# Fitting a minibinder to a DUF3168 protein

The surface this binder covered was assembled from distant parts of one chain: the N-terminus and adjoining helix, a loop carrying a tryptophan, and a threonine-rich stretch leading into an acidic tail. The target was a bacterial DUF3168 domain-containing protein, and the binder a helical miniprotein of 63 residues.

Target sequence: MSAYQTLKTVLENILPEGWGFKGYEPIDETPDAVTLTMKVRSVTRLPAAPLGGYQVTWVLTITTDLPSRESADPTLFDDLIDFLSVLDTDPSLSWLGWSNAEKVAAGEEFERLAYDITLITTTTKEEA

Starting binder: SNYSPEYIAALRAKLDRFFRANLGKDPELTLKIALHFLVPGLPYKEAKRLIGEVYEKVQKEAQ

Here is the predicted structure of the unmutated complex.
């Protein structure tokens, strides 16, 4: 099981009830619930590791199915904070930290409210 | 290795805490989390060896 699949499985296990999950970056999909998606933003070589290893920057995007900013703004903010609280307080997740959550727009015309949560992990290089 | 004994001791302590927090959880997932995310910068063979040692120690102590 790869680092990608391992993180995907962890996120699926902690997903709040009623949320959707996509282990990939969706294209032209409209959510039918609050939805968490995961993608890799970048992979960087560990600068001080002579035998190799990678720093992976992940983005978790949380978005809402709510059509109006008036109802979506407070609801998605509360959902974001609830999710971040799980990451911060679950002892089994002490290794999985977040560094930033930024409000963004999602959808083809940037019509939906979303937050991008940045995760940074290191990955041990696998030998051939 | 380029890693000090102090760094390796810190990794062992981190792994010990993690494995205790995950006692009774899926061992395959627990070991994969440790391998991929808890031993930064270690070569794969060294990472697997360290993880295996701490995992077995924690399992024995929990019996």
């Amino acid at each position: 099981m790869s680092a990608y699949q391992t993180l995907k499985t962890v996120l699926e296990n902690i997903l709040p009830e009623g949320w959707g999950f996509k282990g990939y970056e969706p294209i032209d999909e409209t959510p039918d619930a609050v939805t968490l998606t995961m993608k890799v933003r970048s992979v960087t070589r560990l600068p001080a590791a002579p035998l190799g290893g990678y720093q992976v920057t992940w983005v978790l995007t949380i978005t809402t199915d709510l059509p109006s900013r008036e109802s979506a703004d407070p609801t998605l903010f509360d959902d974001l904070i609830d999710f971040l609280s799980v990451l911060d307080t679950d002892p089994s997740l002490s290794w999985l930290g977040w560094s930033n959550a930024e409000k963004v727009a999602a959808g083809e015309e940037f019509e939906r409210l979303a937050y991008d949560i940045t995760l940074i992990t290191t990955t041990t290089k696998e030998e051939a | 290795s380029n890693y000090s004994p102090e760094y390796i001791a810190a990794l062992r302590a981190k792994l010990d805490r993690f494995f205790r927090a995950n006692l009774g959880k899926d061992p395959e997932l627990t070991l994969k989390i440790a391998l991929h995310f808890l031993v930064p910068g270690l070569p794969y063979k060294e990472a697997k060896r360290l993880i295996g040692e701490v995992y077995e120690k924690v399992q024995k102590e929990a019996q």

Every structure and binding outcome here came from computation, not experiment. A script chose the mutations, and each candidate was compared with its parent, the best design up to that point.

At the start, the binder's first helix lay along the target's Pro91, Ser92 and Trp95. Its second helix spanned the target's N-terminal helix and Trp95, and the residues just beyond it reached the tail.

## The second helix and the loop after it

Set against the parent, L29I/L38I/V39E was predicted to bind far worse. In the binder's second helix, Leu29 had rested on the target's Thr9 and Leu38 on its Trp95, while loop residue Val39 made a backbone hydrogen bond to the target's Thr124. The candidate could not be placed reliably. Isoleucine branches closer to the backbone than leucine and may have fitted poorly, though the new charge could also have been responsible.

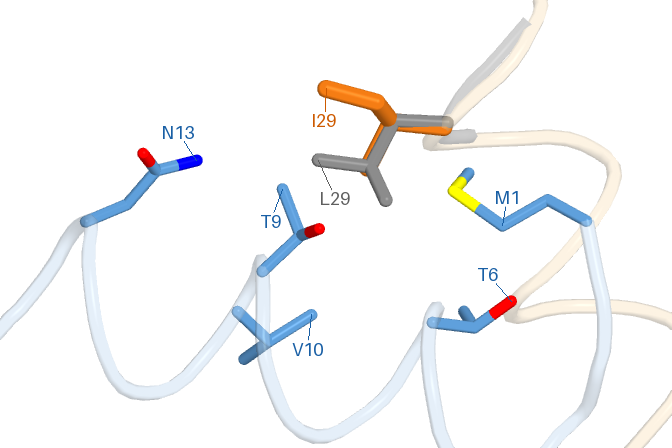
L29I overlaid on the parent's pose near the target's Thr9 and Val10, with the old side chain gray, the new one orange and target residues blue. Dashes in these pictures mark polar contacts in a single prediction; the description keeps to bonds found in a majority of the models.

For F18R/L29K/L35E, predicted affinity declined steeply. The binder's Phe18, in the first helix, had leaned on the target's Trp95, Leu29 on its Thr9, and the Leu35 backbone had bonded to its Thr124. No trustworthy pose emerged, plausibly because charged groups are costly to bury where nonpolar ones sat.

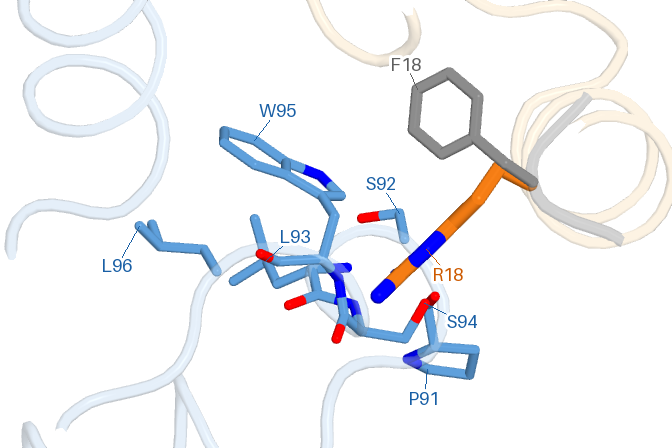
F18R overlaid on the parent's pose beside the target's Ser92 and Trp95.

P43E/Y44F left modelled binding about as it was. The binder's Pro43 had only grazed the target's Thr124, and its replacement put a negative charge near the target's Glu127. Phe44, in the binder's third helix, lay against the target's Glu126 and Glu127 as tyrosine had, suggesting that the hydroxyl mattered little. The parent stayed.

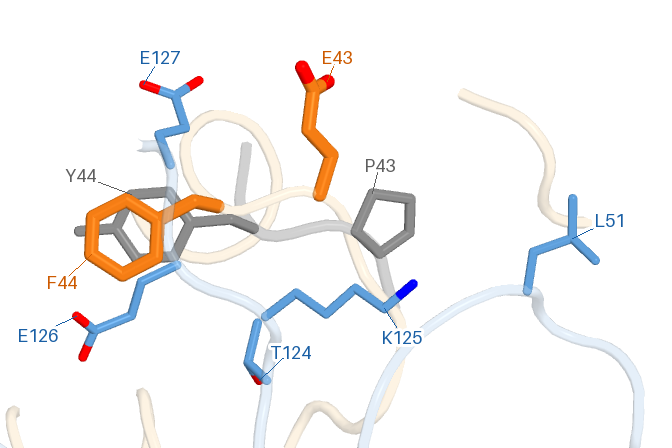
P43E and Y44F beside the target's Thr124, Glu126 and Glu127.

L35F/H36R/G41V seemed to hurt predicted binding badly. The binder's His36 had hydrogen-bonded to the backbone of the target's Met1 and nestled against its Ser2 and Ala3. Arginine may have been too long for that niche, but Leu35 and the loop's Gly41 also grew, and without a dependable pose the effects could not be separated.

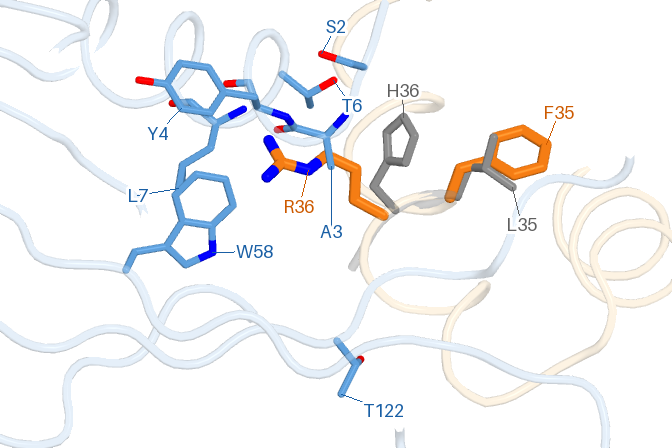
H36R and L35F overlaid on the parent's pose near the target's Ser2, Ala3 and Thr122.

With L11F/K32E/I33V, affinity was expected to increase, and this candidate became the parent. The binder's position 11 made no steady target contact with either side chain. In its second helix, Glu32 touched the target's Met1 as lysine had, while the smaller Val33 kept the target's Trp95 and traded its Val10 for Thr6. A better fit or a more suitable charge near the target's N-terminus could explain the gain, but no mutation was tested alone.

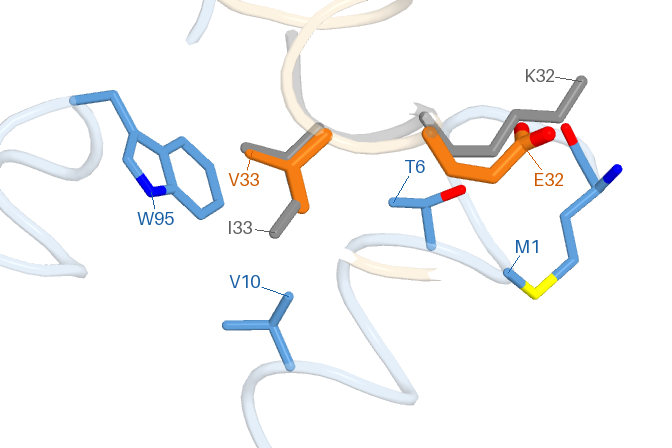
I33V and K32E with the target's Met1, Thr6, Val10 and Trp95.

## The target's tail and N-terminus

L35H/Y44I was indistinguishable from the new parent in predicted binding and was not kept. The binder's His35 made a backbone hydrogen bond to the target's Thr124, which leucine had only brushed in this parent. Ile44 settled against the target's Glu126, where tyrosine's contact had become faint. This edge appeared tolerant of quite different side chains.

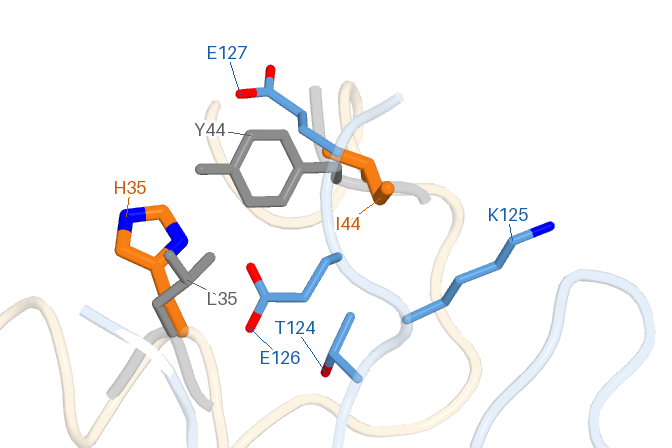
Y44I and L35H along the target's tail, from Thr124 to Glu127.

Computed affinity fell sharply for G41R/Y44F/K45L, which had no reliable pose. The binder's Gly41 had skimmed the target's Leu51 and Thr124, Tyr44 had skimmed the tail, and Lys45 had no steady partner. Since Y44F had appeared in a neutral candidate, suspicion fell on the other mutations, especially a long arginine in a loop that may need glycine's flexibility.

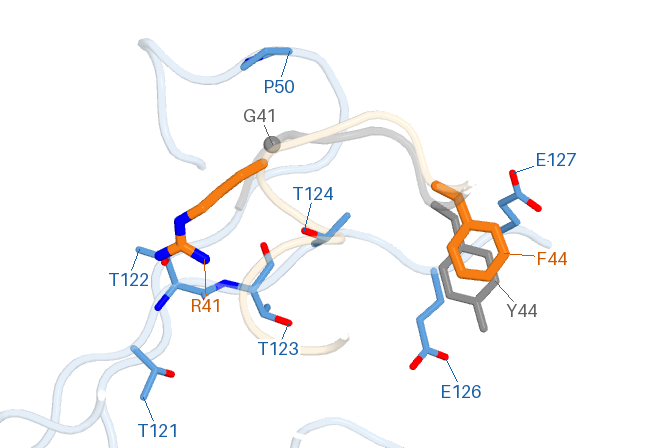
G41R and Y44F overlaid on the parent's pose near the target's Pro50, Thr124 and Glu126.

Y3E/H36I weakened predicted binding. Near the binder's N-terminus, Glu3 lost the contact tyrosine had made with the target's Pro50. Ile36 touched the target's Ala3 and Thr6 and kept a backbone bond to its Thr123, but a hydrocarbon side chain could not replace histidine's hydrogen bond to its Met1. The binder's Val39 also lost its bond to the target's Thr124, and new contacts elsewhere apparently did not compensate.

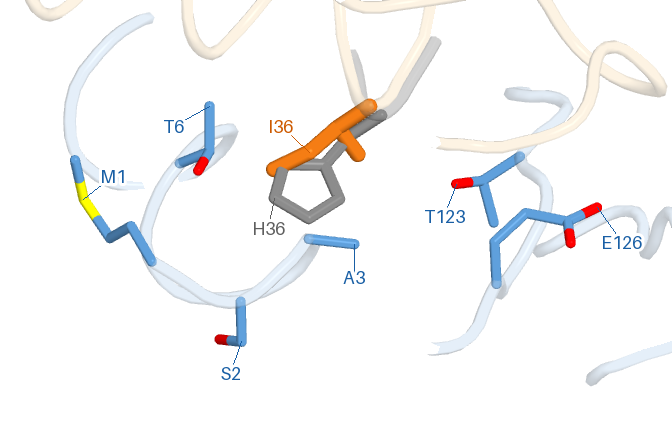
H36I among the target's Met1, Ala3, Thr6 and Thr123.

F18L/H36D appeared to do serious harm in the prediction, leaving no credible pose. It removed both the binder's aromatic ring beside the target's Trp95 and its histidine at the target's N-terminus. Aspartate is shorter and normally cannot donate a hydrogen bond, so it was probably a poor stand-in, though either mutation could have caused the drop.

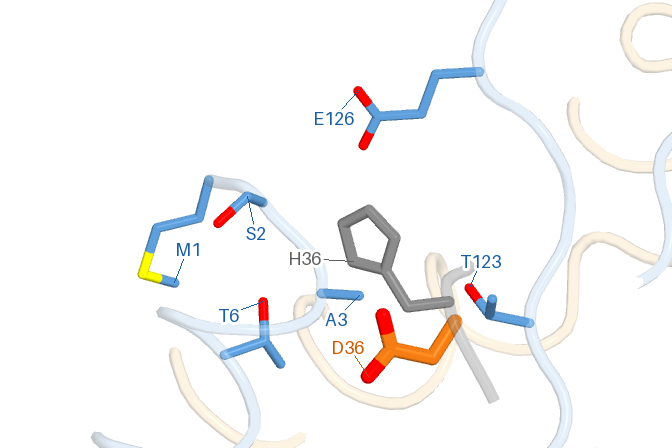
H36D overlaid on the parent's pose by the target's Met1, Ser2 and Ala3.

N22S/Y44R was expected to raise affinity, and it took over as parent. In the binder's first helix, Ser22 made lighter contact with the target's Ser92 than asparagine had, and neighboring Ala21 now met that serine. Arg44 had no steady target contact. The smaller residue may have let the helix settle, or arginine may have felt the acidic tail from a distance, but the contacts did not establish either explanation.

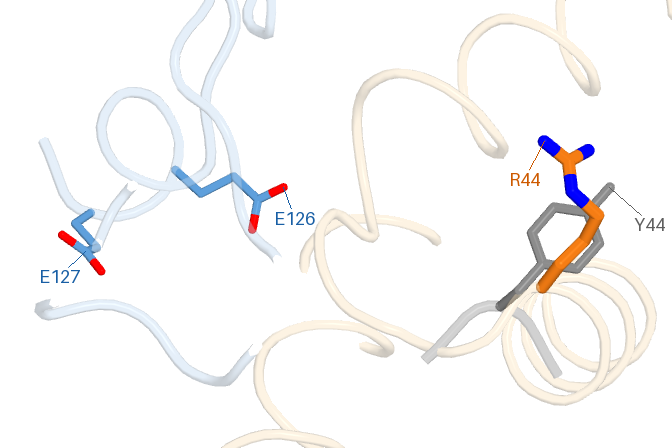
Y44R with the target's Glu126 and Glu127.

Beside this parent, N2Q/Y3F/P40Q was predicted to be a far poorer binder, and its placement was uncertain. The binder's Asn2 had no steady contact and Tyr3 only grazed the target's Leu51, whereas Pro40 had sat against its Thr122. Proline restricts the backbone, so losing it may have loosened the loop after the second helix.

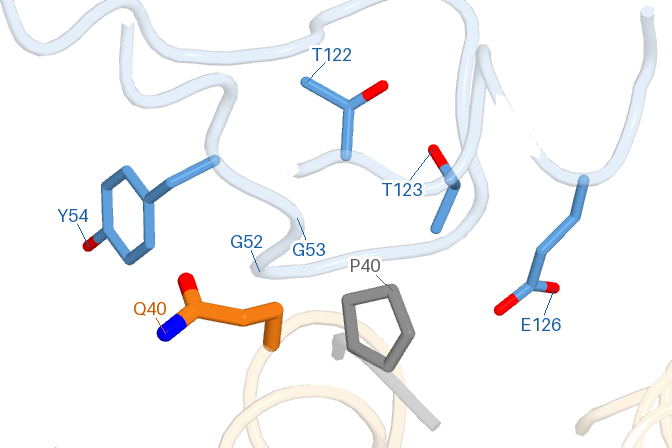
P40Q overlaid on the parent's pose near the target's Gly53, Thr122 and Thr123.

Predicted affinity dropped heavily for L29A/P40S, again without a reliable pose. Alanine offered much less surface than the binder's Leu29 had presented to the target's Thr9 and Val10, and serine lacked the ring that met its Thr122. Both candidates that replaced Pro40 fared badly, but each carried other mutations.

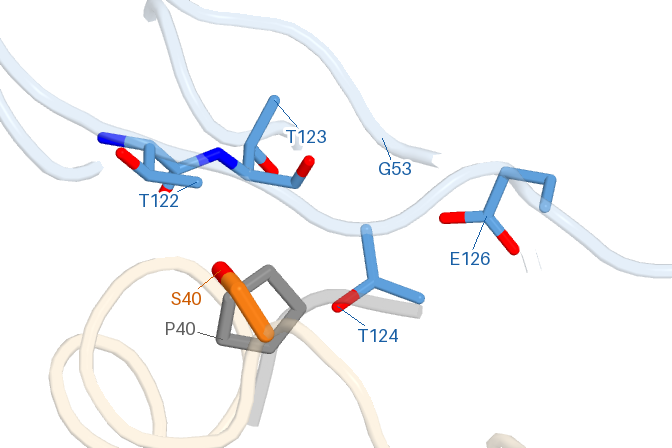
P40S near the target's Gly53, Thr122 and Thr124.

## Around the target's Trp95

F18L/A21I/F37L greatly weakened modelled binding. In the binder's second helix, Leu37 reached the same target residues as phenylalanine (Ala3, Thr6, Leu7, Trp95 and Thr121), and Ile21 still met the target's Pro91 and Ser92. However, Leu18 only brushed the target's Ser92 and Trp95, and the pose shifted. The binder's Lys25 lost its salt bridge to the target's Asp90 and hydrogen bond to Ser92, and Tyr7 left the target's Pro50. Keeping the same neighbors evidently did not guarantee the same fit.

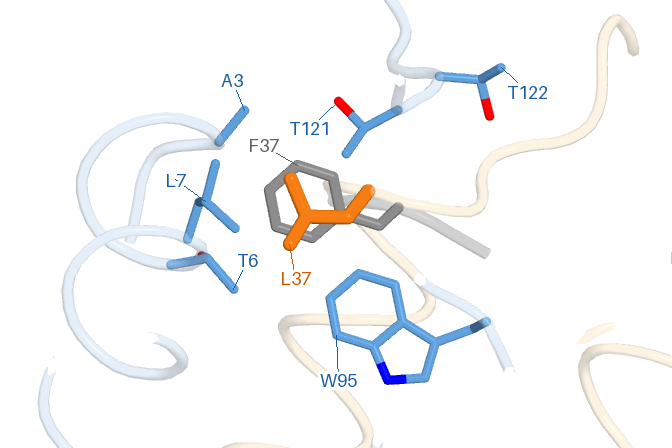
F37L among the target's Ala3, Thr6, Leu7, Trp95 and Thr121.

F11L/S22N/V33I, which restored three starting residues, seemed to hurt predicted binding. The binder's Leu11 had no steady contact, Asn22 pressed on the target's Ser92 again, and Ile33 regained its Val10 alongside Trp95. Yet the binder's Ala21 lost the target's Ser92, and Lys25 lost its salt bridge and hydrogen bond. The larger residues may have displaced more useful interactions.

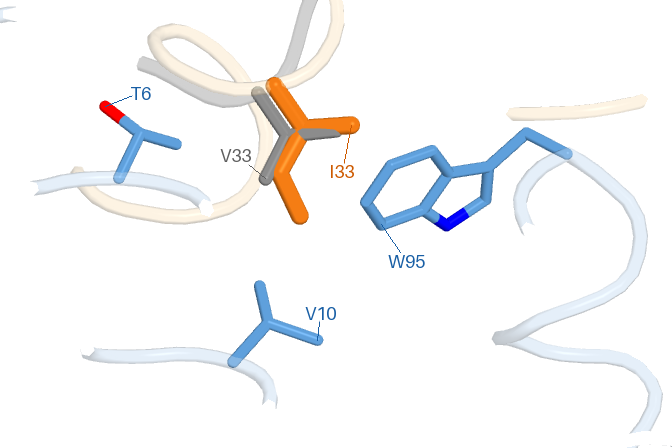
V33I beside the target's Thr6, Val10 and Trp95.

With A21K/E32K/F37H, affinity was expected to decrease dramatically. The binder's Lys21 gained a hydrogen bond to the target's Ser94, and Lys32 still touched its Met1. His37 bonded to the backbone of the target's Ala3 and Thr122 and stayed on Trp95, but gave up Thr6, Leu7 and Thr121. The binder's Lys25 also lost its bond to the target's Ser92. New polar contacts seemed a poor trade for phenylalanine's nonpolar packing.

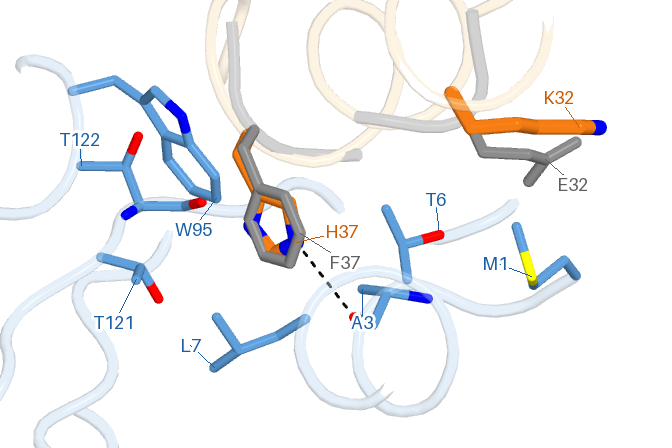
F37H and E32K with the target's Met1, Ala3, Trp95 and Thr122.

N2L/Y3L/F18M was computed to be far inferior to the parent. Neither new leucine held a steady target contact. The binder's Met18 abandoned the target's Ser92 and Trp95 for a glancing touch on Ser94, the pose moved, and Lys25 came away from the target's Asp90 and Ser92. A flexible chain apparently could not substitute for a flat ring, consistent with the other replacements of Phe18.

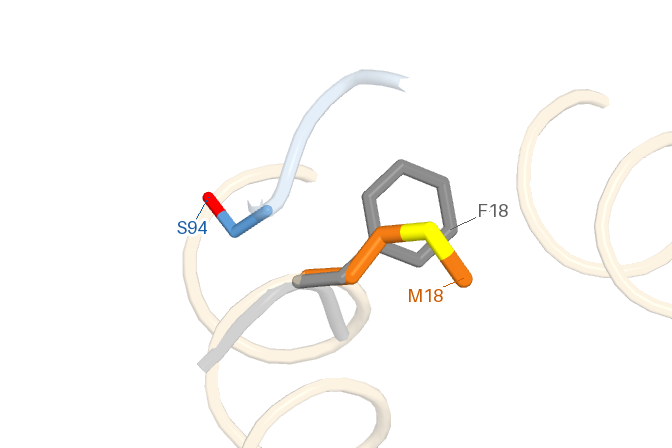
F18M near the target's Ser94, with the parent overlaid on the new pose.

## The flanking loops and the core

For E32N/G41Y, predicted affinity declined severely. The binder's Asn32 kept the contact with the target's Met1, though without a charge. Gly41 had skirted the target's Leu51, Gly52 and Gly53, whereas tyrosine lay against its Ala49, and the binder's Tyr7 lost the target's Pro50. As with valine and arginine at position 41, added bulk may have been the problem.

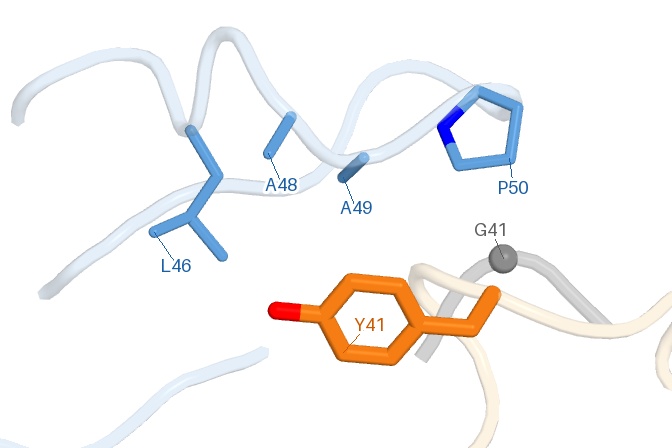
G41Y by the target's Ala49 and Pro50, with the parent overlaid on the new pose.

Y3K/K25R loosened binding in the prediction. The binder's Lys3 lost tyrosine's faint touch on the target's Leu51. In the loop between the binder's first two helices, Arg25 kept the salt bridge to the target's Asp90 and still lay against Ser92, but no longer hydrogen-bonded to it. Charge alone may not have been enough, although the mutation at position 3 could have contributed.

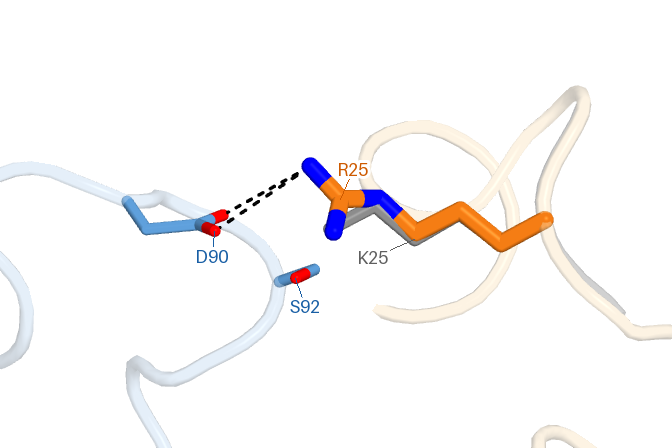
K25R with the target's Asp90 and Ser92.

N2F/L38Q looked very damaging to predicted binding and gave no dependable pose. The binder's Asn2 had made no steady contact, while Leu38 had rested on the target's Trp95. A polar amide against that broad ring was the likelier cause, though it was not isolated.

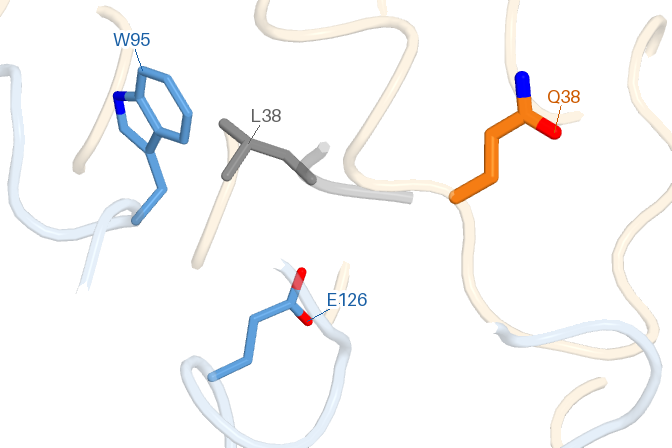
L38Q overlaid on the parent's pose near the target's Trp95 and Glu126.

## What this target wants

The best design was the N22S/Y44R candidate, carrying L11F/N22S/K32E/I33V/Y44R relative to the start. It was predicted to bind far better than the starting binder, with a confidently modelled interface.

Final binder: SNYSPEYIAAFRAKLDRFFRASLGKDPELTLEVALHFLVPGLPRKEAKRLIGEVYEKVQKEAQ

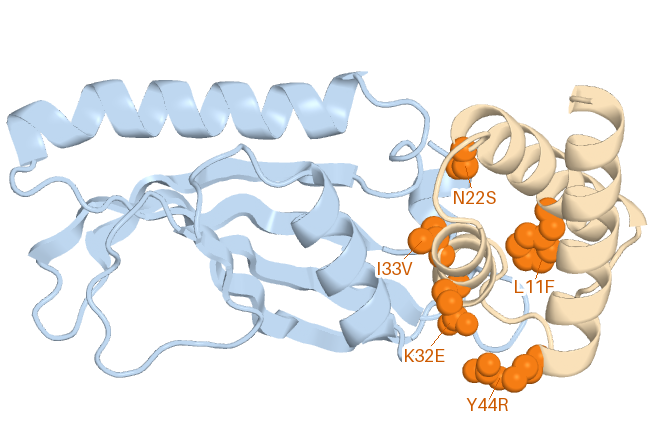
The final complex, with the target pale blue, the binder pale orange and side chains that differ from the start shown as orange spheres.

Because mutations always came in groups, preferences at individual positions remain inferences. The predictions favored a nonpolar cluster around the target's Trp95, formed by the binder's Phe18, Val33, Phe37 and Leu38, with aromatic rings at 18 and 37. The binder's Leu29 extended that surface over the target's Thr9 and Val10.

Around this core, they favored specific polar partners: the binder's His36 bonded to the backbone of the target's Met1, and its Lys25 engaging the target's Asp90 and Ser92. Small residues at binder positions 21 and 22 suited that same target loop. Pro40, against the target's Thr122, and Gly41 appeared worth preserving, while position 44 accepted varied side chains. The binder's Phe11, Glu32 and Arg44 arrived in improved candidates, with their own contributions unresolved.

The predictions argued against charged or polar substitutions in the nonpolar cluster, shrinking its phenylalanines, adding bulk at position 41, and gaining new contacts at the expense of the hydrogen bonds made by the binder's Lys25 and His36.